Biochemist: The target is enterochelin esterase from Alicyclobacillaceae.

Target sequence: MSDPQYTRRVIETHTLQSAHLGEDRTLKIYLPPGYTEHPEARYPVVYCHDGLEFFTHGRIATICNKLILEGKLNPLFIVGIEVHKQTRNDDYGPDGARHDAYTAFVAKECVPFVEGRYRVSDDPYHRFMAGISLGAAASLSLHLRYPELFRRLLLFSGAFYDTSRELVRRESFLNDLTAYMVVGRQETGVDTTAGPYDFYQANQTMRDLLRARSADVTYKESDGTHIWGFWQKEIPDALEFLQRTLA

Starting binder: MDFDFDFDFGNDESQKETLRDVYDELVEKASEMTDDERDLWMEAIKPGGYDSLSKEQKKRVMKIAFKYVNF

Here is the predicted structure of the unmutated complex.
Amino acid sequence: MSDPQYTRRVIETHTLQSAHLGEDRTLKIYLPPGYTEHPEARYPVVYCHDGLEFFTHGRIATICNKLILEGKLNPLFIVGIEVHKQTRNDDYGPDGARHDAYTAFVAKECVPFVEGRYRVSDDPYHRFMAGISLGAAASLSLHLRYPELFRRLLLFSGAFYDTSRELVRRESFLNDLTAYMVVGRQETGVDTTAGPYDFYQANQTMRDLLRARSADVTYKESDGTHIWGFWQKEIPDALEFLQRTLA
Amino acid sequence: MDFDFDFDFGNDESQKETLRDVYDELVEKASEMTDDERDLWMEAIKPGGYDSLSKEQKKRVMKIAFKYVNF
């Protein structure tokens, strides 16, 4: 009969005092089913920007747990990295005032904390990073700043504004980047602080810029708008991509 | 804003599915709820109850779920 641990998701919560950010950040960590029963096993990991919302609104832990119990996904960790809404644009935007501190926090504090505490795989290709909107731009920036750490990205409705495109244009080769990109066809006039923005076209443009530099880009469009309902619906296919990439 | 974290879920059916998925967890936490929270949640889970709620009440029910369930 099924183990109760396999039917209900297990999530641990930690508070990290960040030296780089000068403030505390919450991590939510979904533990792979069977973690306690298999002390010899190590698992892949997905680090998510907007990490609390990936759990509450994206339901990524629920989706992962269901897929694993159905045999459609191998066990893995999901790590949700908190962002504070008042500083989100400064943290995630590649030209944001806090971006240097945020990316250093992720690379030099968050990853070592998680991977020193939990049985995460030793293979850096088993580490994925995910983000929606400006969090996708942060994911890309983290690859560019720490290419040895973040080689595989899951990018939802990326907010690839001028700075993100210019950063990519400056690269000659992105051979070590693997990216899954998804965007909604109806994301053509999304309200931002700078006015309506065409995320659909921005993601097509970023796809082409990355591919021109030899990045391995899997690109998907589907019907959807710039909302968590769309991103929640698209998470299963992103996880299937992750599964195939690991095989 | 330049940015709103509480992007729309999309529709009522997704919210109802969420509440069904976490029913047992909410039952485990019911003694920790305030009377107002418990009354609203109990109304939402009756047959047809969620659909009878106002838009604001539906938001409040989801906030209750987020408060008491570790998603």

Structural biologist: Every structure here is computed, and every effect reflects how a modelled interface is rated, not a measurement.

Biochemist: The first round is S14→F, in the binder's first helix, where serine only grazes the target's Q232. What happens?

Structural biologist: The substitution is predicted to be advantageous, and the variant becomes the parent. F14 rests against the target's G229. Glycine has no side chain, so it probably leaves room for a ring to cover surface that serine cannot reach.

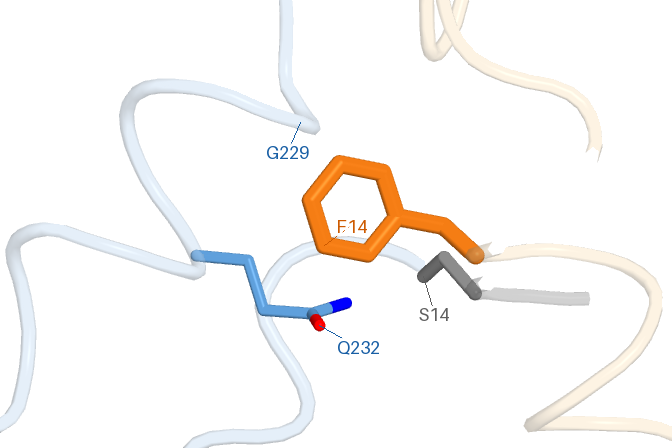
S14→F near target G229 and Q232, with the old side chain gray, the new one orange and target residues blue. Each close-up shows one of several predicted models, with close polar atoms joined by dashes; only those that persist from model to model count as bonds in the text.

Biochemist: The binder's last residue, F71, lies against the target's T56. What about F71→L?

Structural biologist: It scores below the parent and is dropped. Leucine keeps T56, adds target R59 and hydrogen-bonds through its backbone to target K28, while the binder's other end also gains contacts. These changes don't explain the decline.

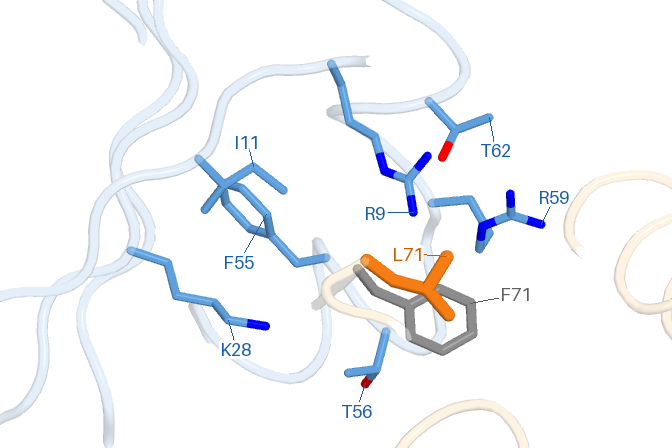
F71→L with target K28, T56 and R59.

Biochemist: And F71→I, replacing that same ring on target T56?

Structural biologist: The calculation disfavors it, so F71 stays. Isoleucine touches target R59 and makes the backbone bond to K28, but leaves T56. Binder D21 also loses its salt bridge to R59, and those losses may outweigh gains near the binder's N-terminus.

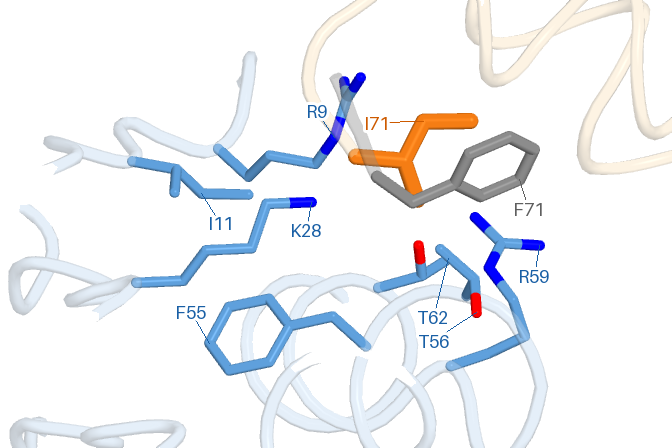
F71→I with target K28, T56 and R59.

Biochemist: What if F71→E puts a charge in place of the ring beside target T56?

Structural biologist: That is predicted to be damaging and is set aside. The binder can't be placed with confidence, so any reason is tentative, but a carboxylate may be a poor match for a partly nonpolar patch, despite the basic residues nearby.

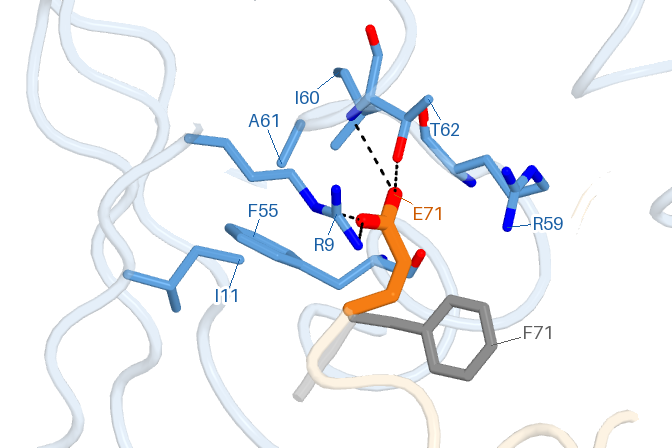
F71→E with target R9, I11, F55 and R59.

Biochemist: E28, in the binder's first helix, forms a salt bridge with target R8. How does E28→I fare?

Structural biologist: It falls below the parent, which keeps E28. Isoleucine finds no lasting partner, and binder E25 loses touch with R8 too. Giving up the charge pair is the likely cost.

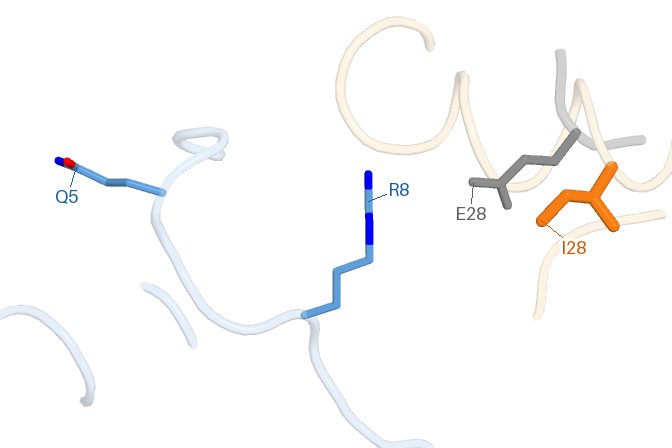
E28→I with target Q5 and R8.

Biochemist: Next come Q15→N and T18→F together, in the same helix. Q15 has no consistent contact, and T18 just brushes target R59.

Structural biologist: The pair scores far below the parent, and neither is kept. The model gives no reliable placement for the binder, and with both changed at once I can't single out either.

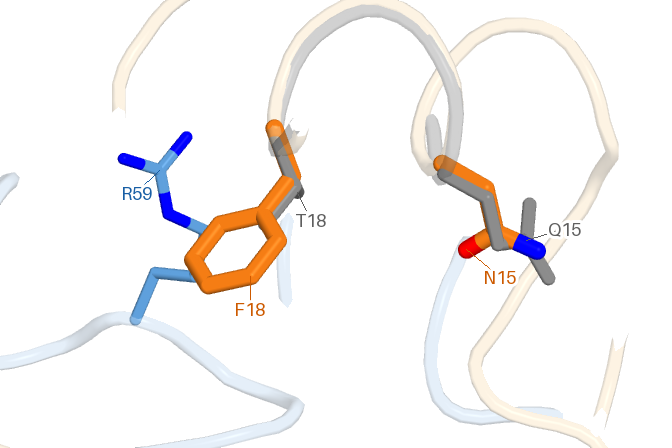
T18→F and Q15→N near target R59, with the variant laid onto the earlier design's pose.

Biochemist: Now T18→Y is paired with F71→L. Again, threonine brushes target R59 and phenylalanine lies on target T56.

Structural biologist: This combination is favored by the calculation and becomes the parent. The binder shifts. Y18 leans on R59 and hydrogen-bonds to the backbone of T56. L71 settles among target I11, K28 and F55, with a backbone bond to R9. Binder F14 reaches target I227, although the salt bridges from binder D21 and E25 to R59 and R9 are lost.

Since leucine alone was disfavored, tyrosine probably makes the difference, directly or by repositioning the tail. Its ring can lie along an arginine while its hydroxyl bonds to backbone. Still, it is never tried by itself.

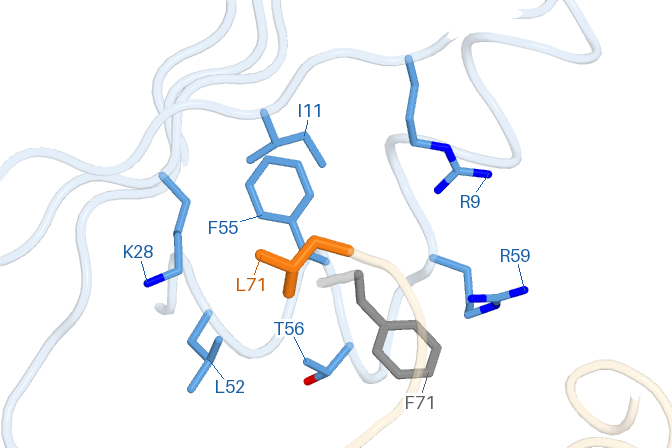
F71→L with target R9, I11, K28 and F55.

Biochemist: What about F5→H with F9→A, in the binder's N-terminal loop? F5 touches target H226. F9 sits against target H57, W228 and G229, and pairs backbone to backbone with G229.

Structural biologist: They are predicted to be severely damaging and are discarded. Neither new residue holds a contact, the binder moves, and its F14 leaves target I227. Alanine could in principle make the same backbone bond, so the F9 ring may be what holds the backbone in place, though histidine could share the blame.

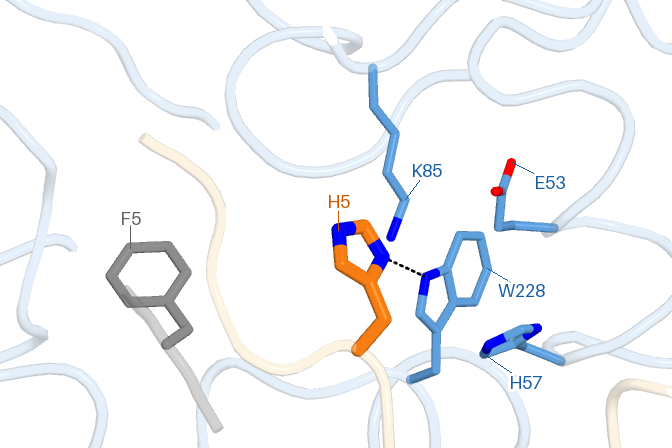
F5→H with target E53, H57, K85 and W228, the old binder laid onto the new pose.

Biochemist: In that loop, D8 has no regular partner in the current parent. What does D8→S do?

Structural biologist: It scores above the parent and is carried forward. S8 makes a backbone-to-backbone hydrogen bond with target W228, which D8 made in the starting design, while binder M1 loses its bond to target T193. As the new contact is through the main chain, a small, uncharged side chain may simply let the loop sit better.

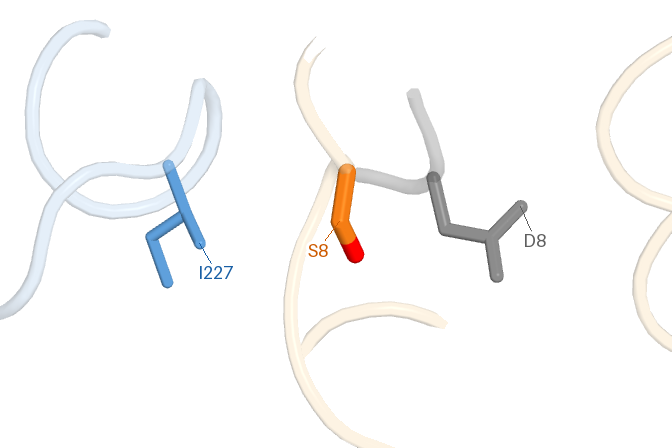
D8→S beside target I227.

Biochemist: Then F14→E with Y18→L? Binder F14 now covers target I227, G229 and K233, and Y18 engages T56 and R59.

Structural biologist: The calculation strongly disfavors them, so both rings stay. E14 only skims I227 and K233, and L18 only skims R59 and Q232. The binder shifts, its F9 leaves target H57, and new contacts at its N-terminus evidently don't compensate. Lost aromatic surface and the missing hydroxyl are plausible causes, but their shares can't be separated.

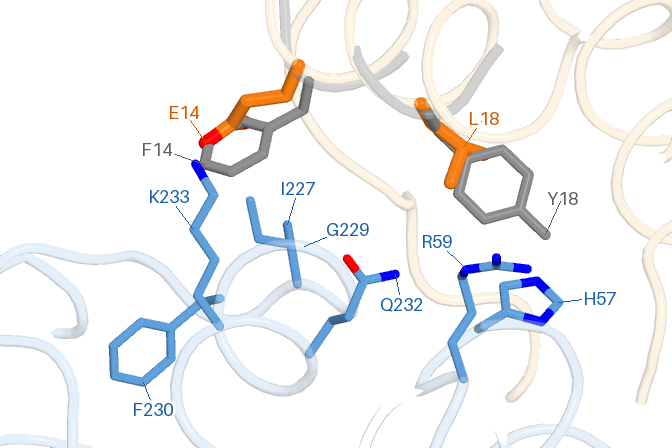
F14→E and Y18→L with target R59, I227, G229, Q232 and K233.

Biochemist: How about F3→L with S8→A? Loop residue F3 has no settled contact, and S8 has its backbone bond to target W228.

Structural biologist: The variant comes in below the parent and is not kept. Yet A8 retains the bond, L3 meets target T192 and F199, and binder F5 gains target V83, K85 and R88. The contacts don't account for the result, and either substitution could be responsible.

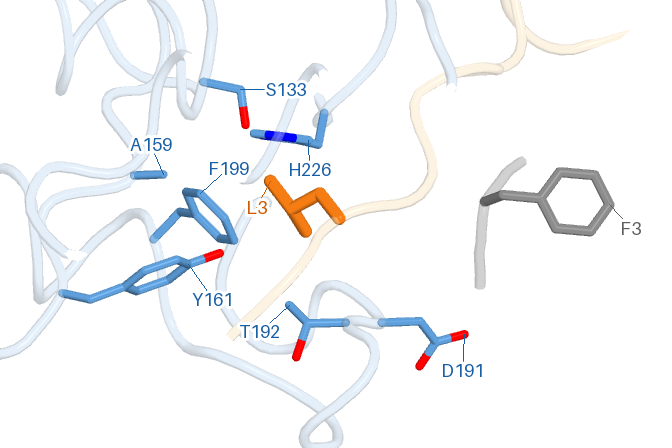
F3→L with target T192, F199 and H226, the old binder laid onto the new pose.

Biochemist: Binder F7, also in the loop, is surrounded by target R88, I132, S133, H226 and W231. What comes of F7→D?

Structural biologist: A large drop is predicted, and F7 remains. Aspartate makes no lasting contact, and the binder adopts a different pose. The ring probably anchors the loop in this pocket, which a short, charged side chain can neither fill nor enter without shedding water.

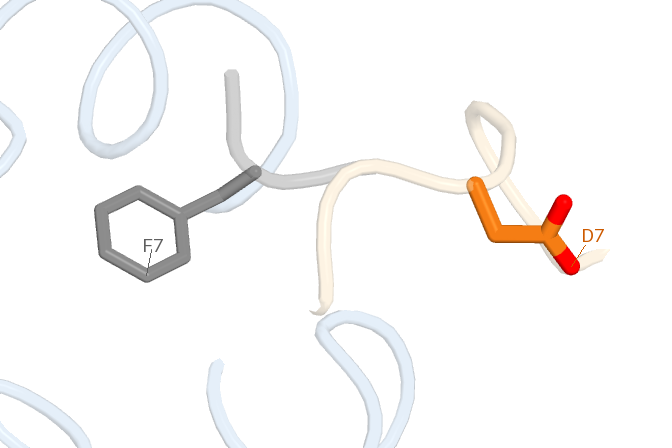
F7→D, with the old binder laid onto the new pose and no target residue close enough to be drawn.

Biochemist: And F3→M by itself, where the binder's phenylalanine has no fixed partner?

Structural biologist: It is predicted to be tolerated, scoring about level with the parent, which stays as it is. Methionine lightly touches target N89 and T193, and binder F5 picks up target K85. Position 3 seems to contribute little with either residue.

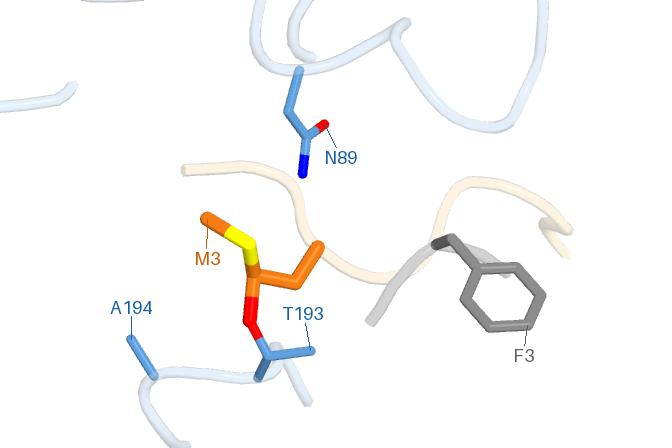
F3→M with target N89, T193 and A194, the old binder laid onto the new pose.

Biochemist: Binder L71 nestles against target I11, K28 and F55, with its backbone bonded to R9. What does L71→I give?

Structural biologist: It scores far below the parent, so leucine stays. Isoleucine keeps all the same partners, so the contacts offer no explanation. Branching closer to the backbone might fit less comfortably, and isoleucine was also disfavored here earlier, but that is conjecture.

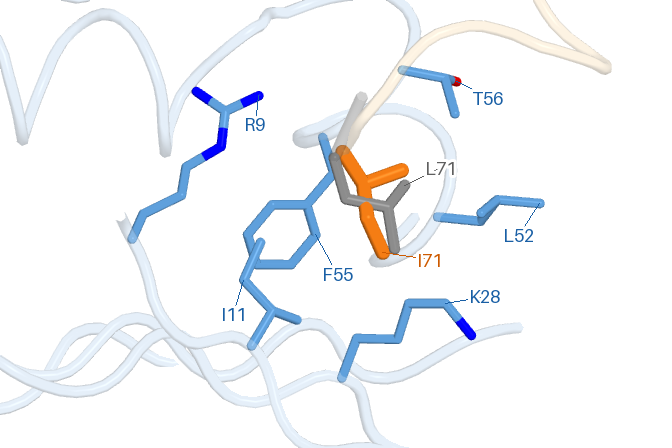
L71→I with target R9, I11, K28 and F55.

Biochemist: E17, in the binder's first helix, makes a salt bridge with target K233. What about E17→L?

Structural biologist: The calculation disfavors it, and E17 is retained. Leucine has no steady partner, and binder F14 loses K233 as well. The glutamate may both pair with the lysine and hold it against the ring.

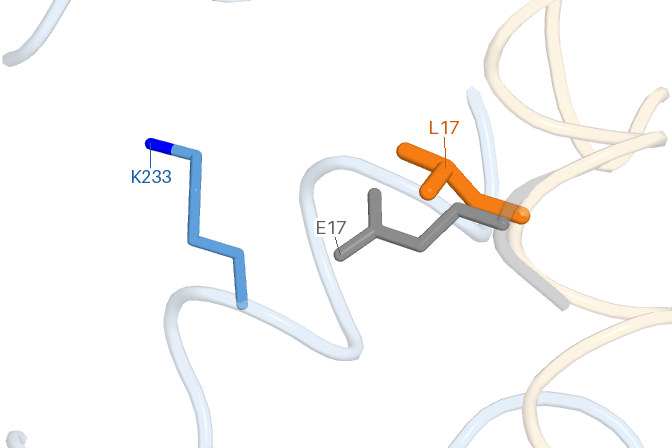
E17→L beside target K233.

Biochemist: What of F9→R with F66→A? Binder F9 lies against target H57, W228 and G229, while F66, in the binder's third helix, covers target T56 and H57.

Structural biologist: Together they are predicted to be very damaging, and neither is adopted. No trustworthy pose emerges. Both rings beside H57 go at once, which could dismantle that patch, but neither substitution can be judged separately.

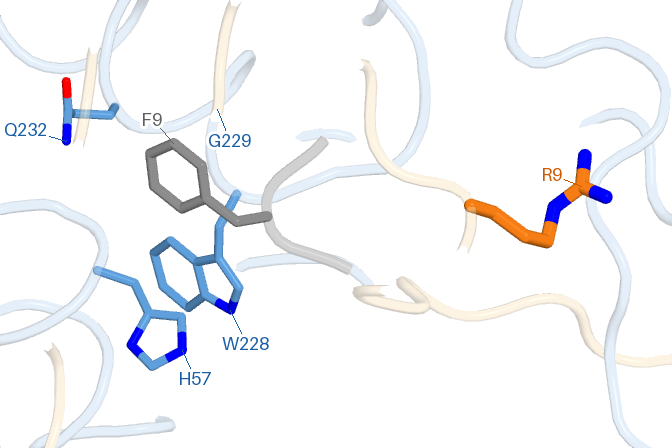
F9→R with target H57, W228, G229 and Q232, the variant laid onto the earlier design's pose.

Biochemist: Which design is best overall?

Structural biologist: The one carrying D8→S, S14→F, T18→Y and F71→L. It scores far above the start, and its interface is predicted with confidence.

Final binder: MDFDFDFSFGNDEFQKEYLRDVYDELVEKASEMTDDERDLWMEAIKPGGYDSLSKEQKKRVMKIAFKYVNL

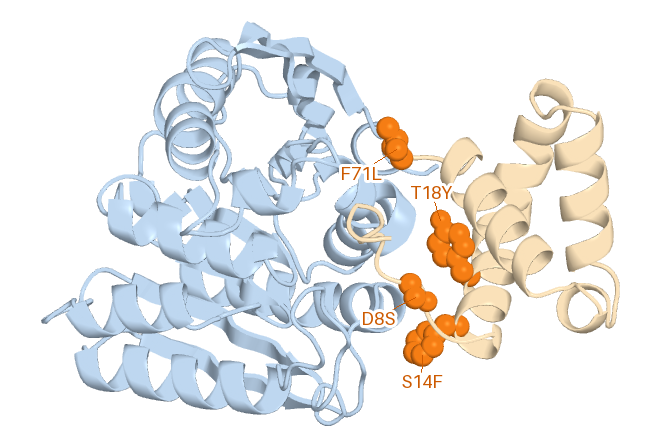
The final complex, with the target pale blue, the binder pale orange and side chains that differ from the start as orange spheres.

Biochemist: So what does this target want from a binder?

Structural biologist: The predictions favor aromatic side chains on a loop and the following helix: binder F7 in the pocket by target I132, H226 and W231, and F14 over target G229. They also favor keeping binder F9 and F66 beside target H57, though these were changed only in pairs. Serine is preferred to aspartate at binder position 8, where the loop bonds to target W228 through its backbone.

Binder Y18, at target T56 and R59, is favored together with L71, at target I11, K28 and F55. Glutamate is preferred to a hydrophobic residue at binder position 17, facing target K233, and at 28, which paired with target R8 when it was tested.

The calculations argue against an acidic residue at binder position 7 or 71, isoleucine at 71, and removing the interface rings in pairs. Extra contacts from the binder's first few residues are no sign of a better predicted design.